# A minibinder on the helices of a DUF3077 family protein

The surface covered by this binder was mostly helical, with a short loop at one edge. Leucines, isoleucines and methionine gave it a hydrophobic core, bordered by polar and often acidic side chains. It belonged to a DUF3077 family protein from Pseudomonadaceae.

Target sequence: MSISRIKTTNGYRFHGTGQADKKQNLFTVTPNLPATDVLQSVSDLLSTLEDPIYTAAMGECAHEGNYAWLVHHSLMSAKAALDAAIDGLMEAERLECESAQVEGKV

Starting minibinder, 74 residues: QRSYVRNISLSVSRDADGRRSLNLFIEVDANPEVAAVYGRLLARRLKARLDEEGRDVRVYVDVLVDGRLRRFAA

The predicted pose of the binder on its target:
């Protein structure tokens, strides 16, 4: 199985909206995206946080609510994308295992 | 829908030699080998991106599965 053929799956939603008990989400990860492209975007997103996190940790800038919100949103977006990509790999490995078992029983 | 990534955190620290480290931690509820594939790829891609931007930053991706921690460095 080539990792380049793994695709994201459906239904990985994030960014809760409205009343908490409604369990509504504003965003979702697009299904059927190449997992390798998704991982690249996740890496790009997280790498942009290196310097802001460092400067905040060193006390070189004020900790603002907007900054904290952007970091949180970025991490939750990365989490959802990783969930979708992991699910894609788990599904592909399960299908590959099932195919090998069928061929072995011929 | 199943949630595989239970926890995610990102931190930056200074190593003993004075270089920065970008530390990604993920707790994953999945097959350990699946988690390791993505942990390794994330470490390499994060490092490659930081290198492209001229940043001398070590990258560690810590993947926790069923209480066992694996570290991927780049």
């Amino acid at each position: 199985m080539s990792i380049s053929r793994i695709k994201t799956t459906n239904g990985y939603r994030f960014h809760g909206t409205g009343q908490a008990d409604k369990k509504q989400n504003l965003f979702t990860v697009t299904p059927n995206l190449p997992a390798t492209d998704v991982l690249q975007s996740v890496s790009d997103l997280l790498s942009t946080l290196e310097d802001p996190i460092y400067t905040a940790a060193m006390g070189e800038c004020a900790h603002e609510g907007n900054y904290a919100w952007l970091v949180h949103h970025s991490l939750m977006s990365a989490k959802a994308a990783l969930d979708a990509a992991i699910d894609g790999l788990m599904e592909a490995e399960r299908l590959e295992c099932e195919s090998a078992q069928v061929e072995g029983k011929v | 829908q199943r949630s595989y990534v239970r926890n995610i955190s990102l931190s930056v620290s200074r190593d003993a030699d004075g270089r920065r480290s970008l530390n990604l931690f993920i707790e994953v509820d999945a097959n350990p080998e699946v988690a390791a594939v993505y942990g390794r790829l994330l470490a390499r891609r994060l490092k490659a991106r930081l290198d492209e931007e001229g940043r001398d930053v070590r990258v560690y991706v810590d993947v926790l599965v069923d209480g066992r921690l694996r570290r991927f460095a780049a």

The binder's N-terminal loop ran past the target's G11 and Y12 and along the stretch from K79 to M90. Its first two strands covered the target's L46, E50, I53 and Y54, and its first helix reached from the target's M90 across L39 to S47.

Each variant was made from the running best and compared with it. All structures and binding effects here were computed, not measured, and may be mistaken.

## 1. Q1V/V12L

Q1V/V12L scored below the starting design. The binder's V1 still lay against the target's G11 and Y12 but lacked glutamine's hydrogen bond to the G11 backbone. On the first strand, L12 lost contact with the target's I53, while the binder's R14 and R20 lost their bonds to the target's Y54 and D51. Either mutation could have been responsible, and neither was kept.

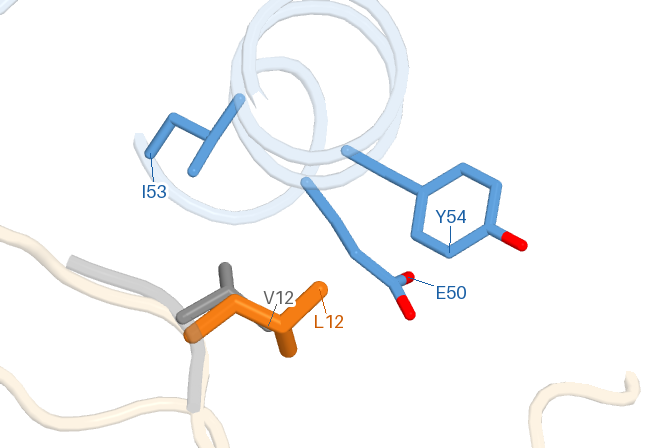
V12L beside target E50, I53 and Y54, with the old side chain gray, the new one orange and target residues blue. Each close-up shows one of several predicted models, with close polar atoms joined by dashes; the description keeps to bonds found in a majority of the models.

## 2. R20N/R45H/V57R

With R20N/R45H/V57R, predicted binding was greatly reduced, and the binder could not be placed reliably. Its R20 had formed salt bridges with the target's E50 and D51, its R45 had hydrogen-bonded to T36 and Q40, and its V57 had touched E50. Neutral asparagine could not replace those salt bridges, one plausible cost among several.

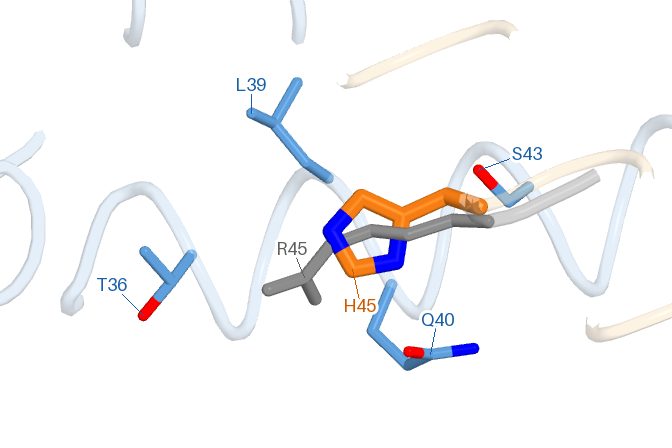
R45H overlaid on the earlier pose, near target T36, L39, Q40 and S43.

## 3. S11K/V12N

The first-strand pair S11K/V12N was predicted to bind far worse. The binder's S11 had only grazed the target's I53, whereas V12 had nestled among E50, I53 and Y54. No dependable complex emerged, but polar asparagine may have suited that partly hydrophobic patch poorly.

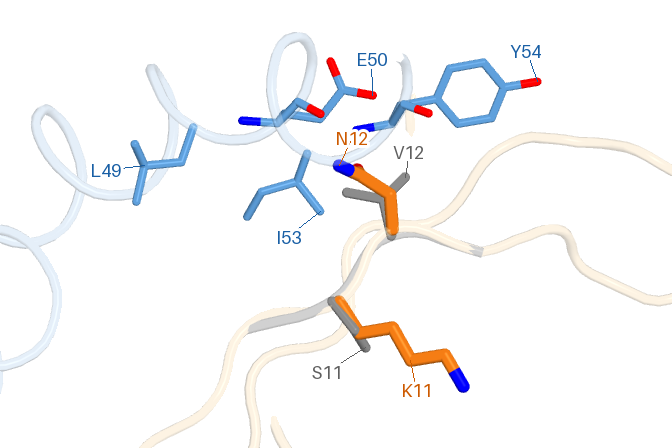
S11K/V12N on the earlier pose, with target L49, E50, I53 and Y54.

## 4. V5F/R45A

V5F/R45A scored far below the running best and left the binding geometry uncertain. The binder's V5 had rested against the target's K79 and D83, bonding to them through its backbone. A bulky ring might have pushed that loop away, while alanine on the helix could not reproduce arginine's polar reach.

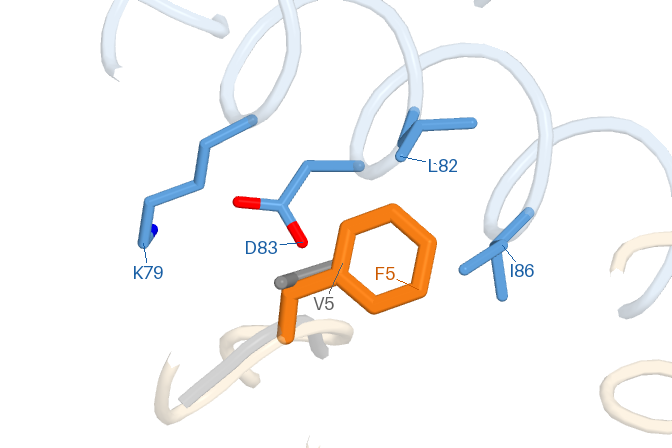
V5F superimposed on the earlier pose, beside target K79, L82, D83 and I86.

## 5. Y4F/R55L

Predicted binding was sharply reduced by Y4F/R55L. The binder's Y4 had lain across the target's I86, D87 and M90 and hydrogen-bonded to D87, while its R55, in a later loop, had paired with the target's E50. The mutations removed a hydroxyl and a positive charge, and without a reliable structure neither loss could be singled out.

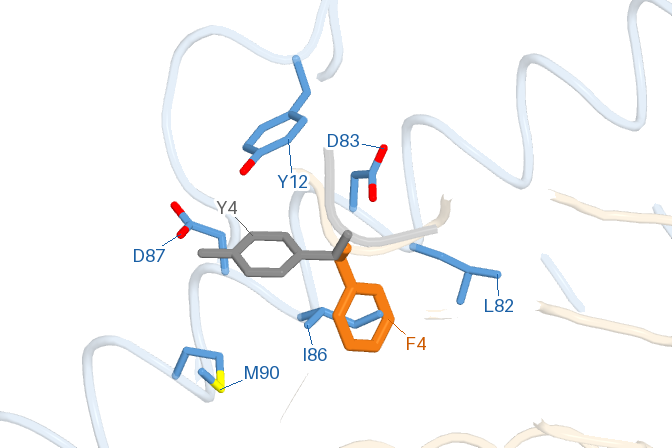
Y4F placed on the earlier pose, among target D83, I86, D87 and M90.

## 6. V5F/V12L

V5F/V12L was predicted to bind much worse, with no trustworthy placement. Both binder valines had fitted against target helices, V5 at K79 and D83 and V12 around I53. The replacements were still hydrophobic but larger, suggesting that shape mattered in at least one of these places.

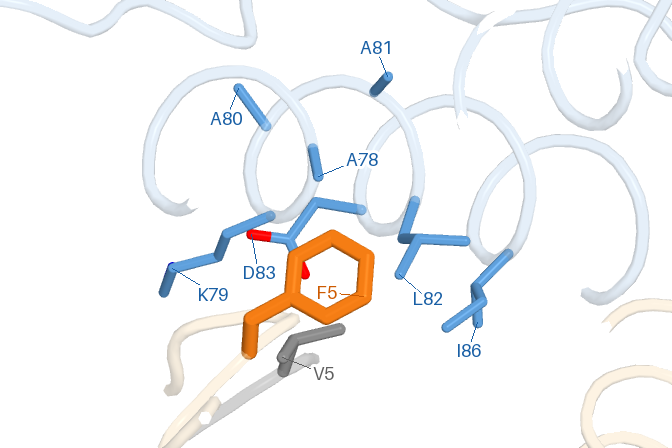
V5F on the earlier pose, against the target stretch from A78 to D83 and I86.

## 7. Q1I/V34Y

Q1I/V34Y reduced predicted binding. On the binder's helix, Y34 kept valine's contacts with the target's L89 and M90 and added a hydrogen bond to E93. However, the binder's V37 came away from L89, and I1 lacked the bond to the target's G11. The new bond apparently did not offset the losses, and the starting design remained the running best.

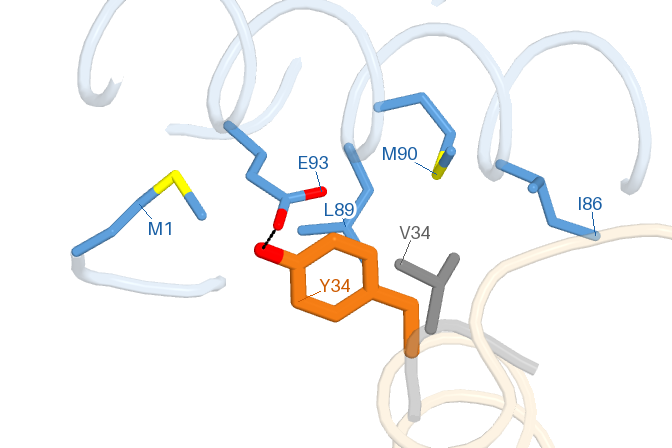
V34Y beside target I86, L89, M90 and E93.

## 8. S3N/R45V

S3N/R45V scored above the starting design and became the running best. The binder's N3 preserved serine's hydrogen bond to the target's K79. V45 gave up arginine's bonds to the target's T36 and Q40 and instead sat against Q40 and S43. The backbone at binder V45 and L46 now bonded to S43, and binder V37 reached the target's I3. A closer-seated helix may explain the gain, though neither mutation was tested alone.

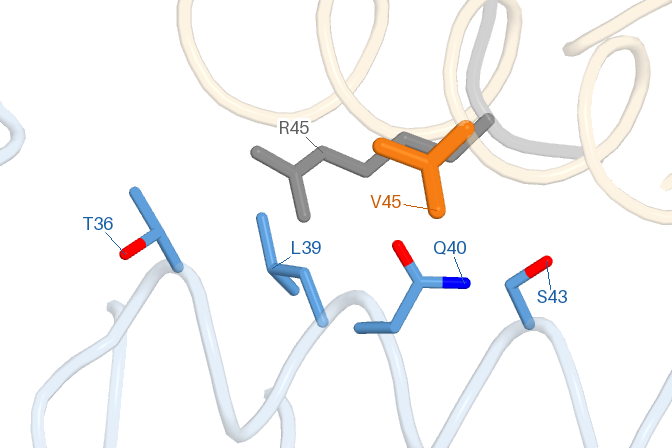
R45V facing target T36, L39, Q40 and S43.

## 9. R2S/V45M

R2S/V45M was predicted to bind far worse than the new running best. The binder's R2 had held the target's Y12 through its backbone, which serine could in principle also do. Methionine might have disturbed the fit of V45 against the target's S43, but long arginine had been accommodated there. With no settled structure, the contacts left this result unexplained.

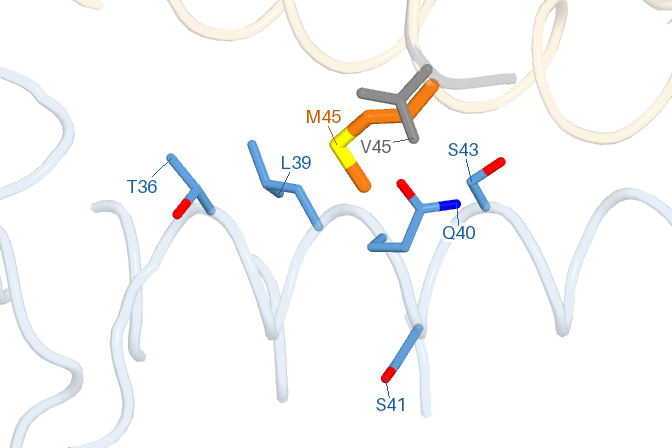
V45M overlaid on the earlier pose, near target T36, L39, Q40 and S43.

## 10. Y4V/R20Y/V57H

The triple mutation Y4V/R20Y/V57H greatly reduced predicted binding and gave no credible arrangement. Valine removed the binder ring that had covered the target's I86, D87 and M90. Tyrosine on the second strand removed the charge facing the target's E50 and D51, and histidine added bulk beside E50. Separate parts of the interface may thus have suffered together.

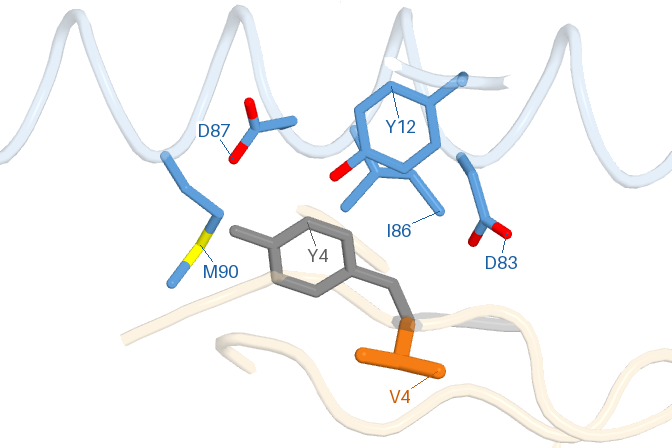
Y4V on the earlier pose, with target Y12, D83, I86, D87 and M90.

## 11. R55Y/V57L

R55Y/V57L scored far below the running best. In this binder loop, R55 had bonded to the backbone of the target's S47 and formed a salt bridge with E50, which V57 also touched. The new contacts could not be established, but losing a positive charge beside an acidic patch was a plausible cause.

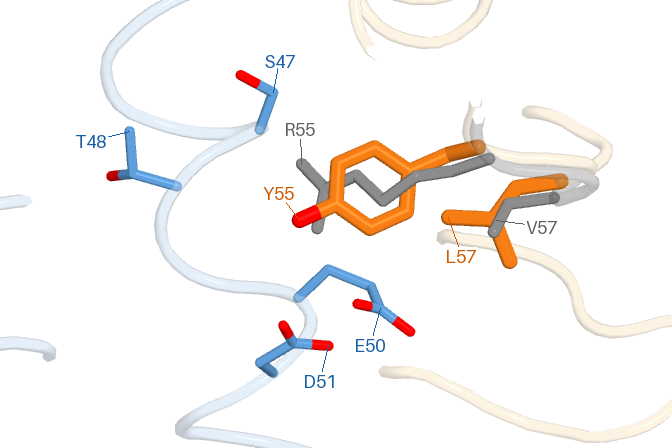
R55Y/V57L near target S47, T48, E50 and D51.

## 12. Y4F/L42H

For Y4F/L42H, predicted binding was strongly reduced, and the modelled complex was unreliable. The binder's L42 had pointed from its helix toward the target's L39 and L82. Histidine probably fitted poorly between those leucines, although phenylalanine also lacked the hydroxyl that Y4 could offer the target's D87.

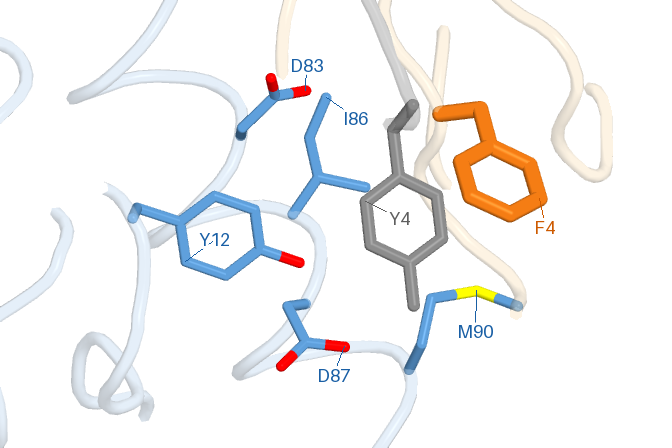
Y4F superimposed on the earlier pose, beside target Y12, D83, I86, D87 and M90.

## 13. Q1S/N3S/V45R

Q1S/N3S/V45R improved predicted binding and was carried forward. The binder's Q1 had no stable contact in the running best, whereas S1 bonded to the backbone of the target's G11 and touched G11 and Y12. S3 kept the bond to the target's K79, and R45 regained its bond to Q40. Binder R49 also met the target's S47, although binder I8 left K79 and binder L46 lost its bond to S43.

Because positions 3 and 45 had reverted, this variant differed from the start only by Q1S. Its advantage over the start therefore came from that serine, perhaps because a short polar residue held the target loop more steadily.

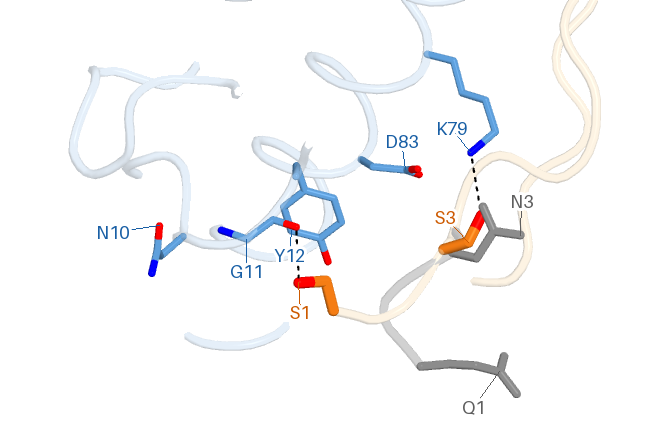
Q1S/N3S with the old binder laid onto the new pose, near target G11, Y12, K79 and D83.

## 14. I8E/V12R/R45A

I8E/V12R/R45A was predicted to bind much worse, and its position on the target was unresolved. The binder's I8 had touched the target's L75, and V12 had met I53 and Y54, so charges now replaced strand residues making hydrophobic contacts. Burying them was probably costly, and alanine also removed the arginine that had bonded to the target's Q40.

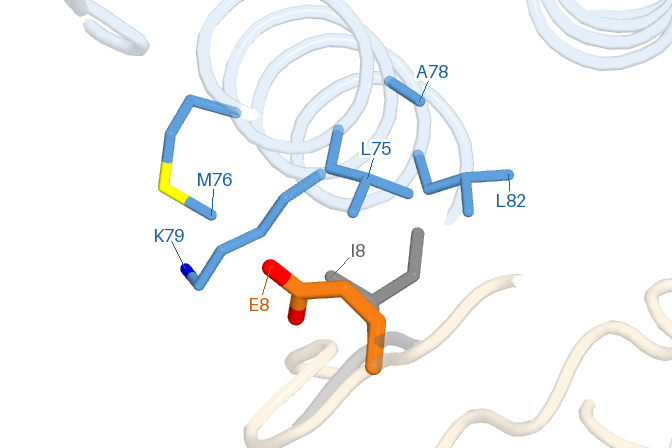
I8E on the earlier pose, among target L75, M76, A78, K79 and L82.

## 15. Y4F/L42Q

Y4F/L42Q scored far below the running best, without a convincing complex. The binder's L42 had been surrounded by the target's L39, V42 and L82, whose side chains offered an amide no hydrogen-bond partners. That mismatch resembled the one with histidine, but again could not be separated from the missing Y4 hydroxyl.

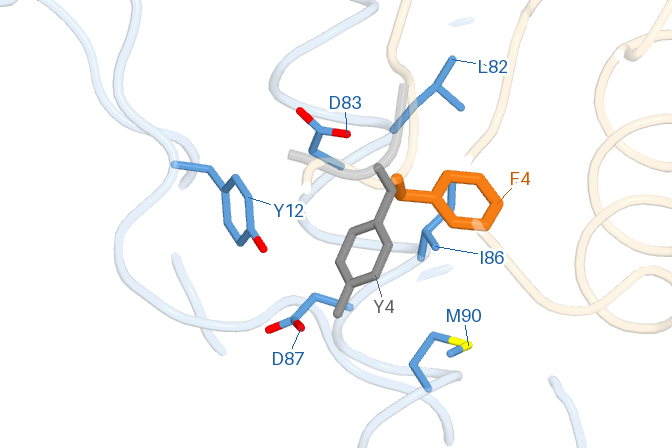
Y4F overlaid on the earlier pose, with target L82, D83, I86, D87 and M90.

## 16. Y4F/I8V/L46F

Y4F/I8V/L46F brought a large reduction in predicted binding. Besides removing the hydroxyl, it shortened the binder side chain touching the target's L75 and put a ring where binder L46 had met the target's S43, L46 and S47. The new geometry was too uncertain to interpret. Y4F had repeatedly accompanied large losses, making it a suspect, though always with other mutations.

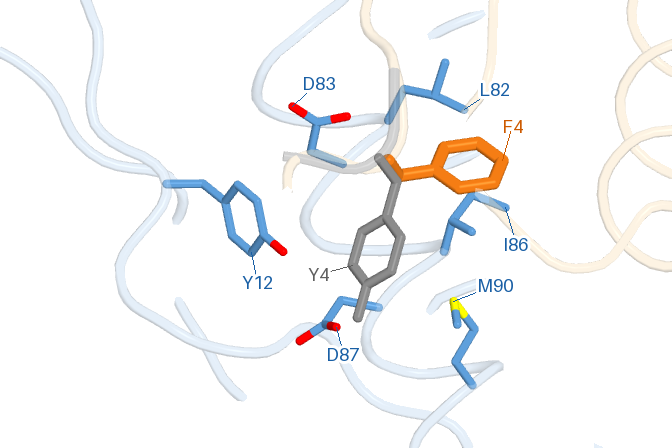
Y4F near target Y12, L82, D83, I86, D87 and M90.

## 17. S3M/L41M

With S3M/L41M, the design was predicted to bind far worse and found no clear placement. Serine and asparagine at binder position 3 had both hydrogen-bonded to the target's K79, a role for which methionine was poorly equipped. On the helix, replacing L41 may also have disturbed its contact with the target's L39.

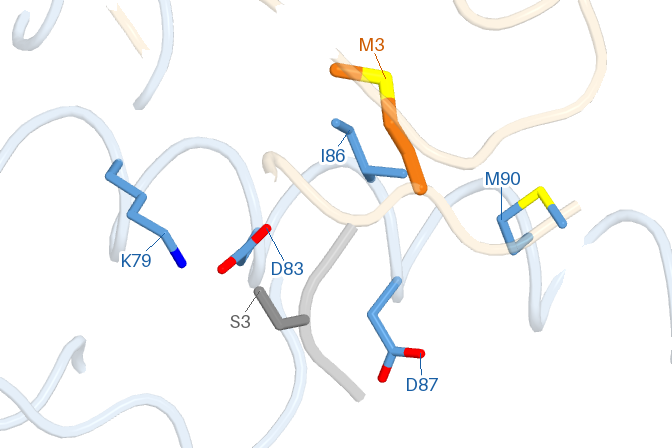
S3M on the earlier pose, beside target K79, D83, I86 and D87.

## 18. N31S/Y38V

N31S/Y38V scored above the running best and replaced it. In the loop before the binder's helix, S31 kept the hydrogen bond to the target's E93 and, along with binder A30, gained contact with M90. V38 retained only the target's I86, giving up tyrosine's contacts with I3, L39, A85 and L89.

The binder's L41 and L42 also left the target's L39, its R45 lost the bond to Q40, and its E33 approached the like-charged E93. Smaller side chains may have let the helix settle toward M90, but the contacts did not clearly explain the gain or divide the credit.

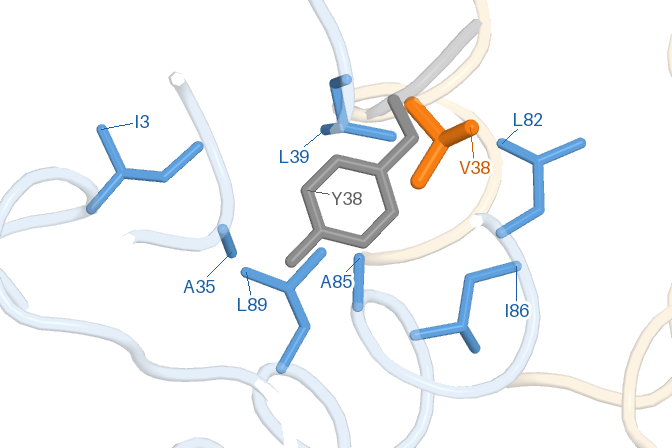
Y38V among target I3, L39, A85, I86 and L89.

## What the target wanted from a binder

The best design overall was variant 18, which carried Q1S/N31S/Y38V and was predicted to bind far better than the start, with a confidently modelled interface.

Final sequence: SRSYVRNISLSVSRDADGRRSLNLFIEVDASPEVAAVVGRLLARRLKARLDEEGRDVRVYVDVLVDGRLRRFAA

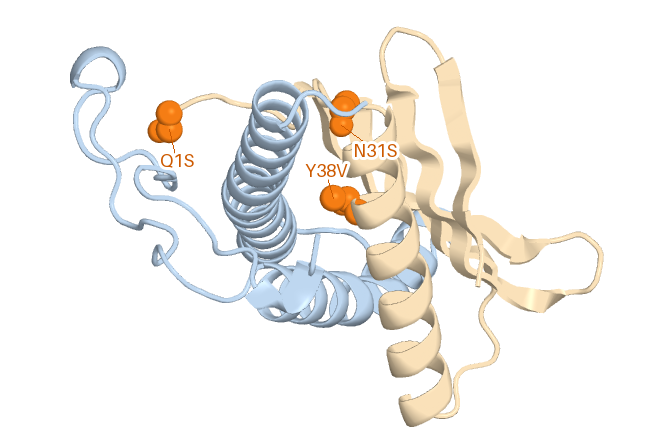
The whole final complex, with the target pale blue, the binder pale orange and side chains that differ from the start as orange spheres.

The predictions favored a close-fitting N-terminal loop: serine at binder position 1 by the target's G11, a small hydrogen-bonding residue at 3 for K79, tyrosine at 4 for D87 and M90, and compact valine at 5 by D83. They favored aliphatic side chains at binder positions 8, 12, 42 and 46, alongside the unvaried L10 and L24, and arginines at 20 and 55 facing the target's E50 and D51. Near the target's I86 and M90, the small binder residues S31, V34 and V38 did best together, while position 45 accepted arginine or valine.

The predictions disfavored variants that put polar or charged groups on the hydrophobic contacts, enlarged the binder's V5, V12 or V34, replaced its Y4, or removed the arginines at the acidic patch. Because mutations came in groups, most of these preferences remained inferences about individual positions.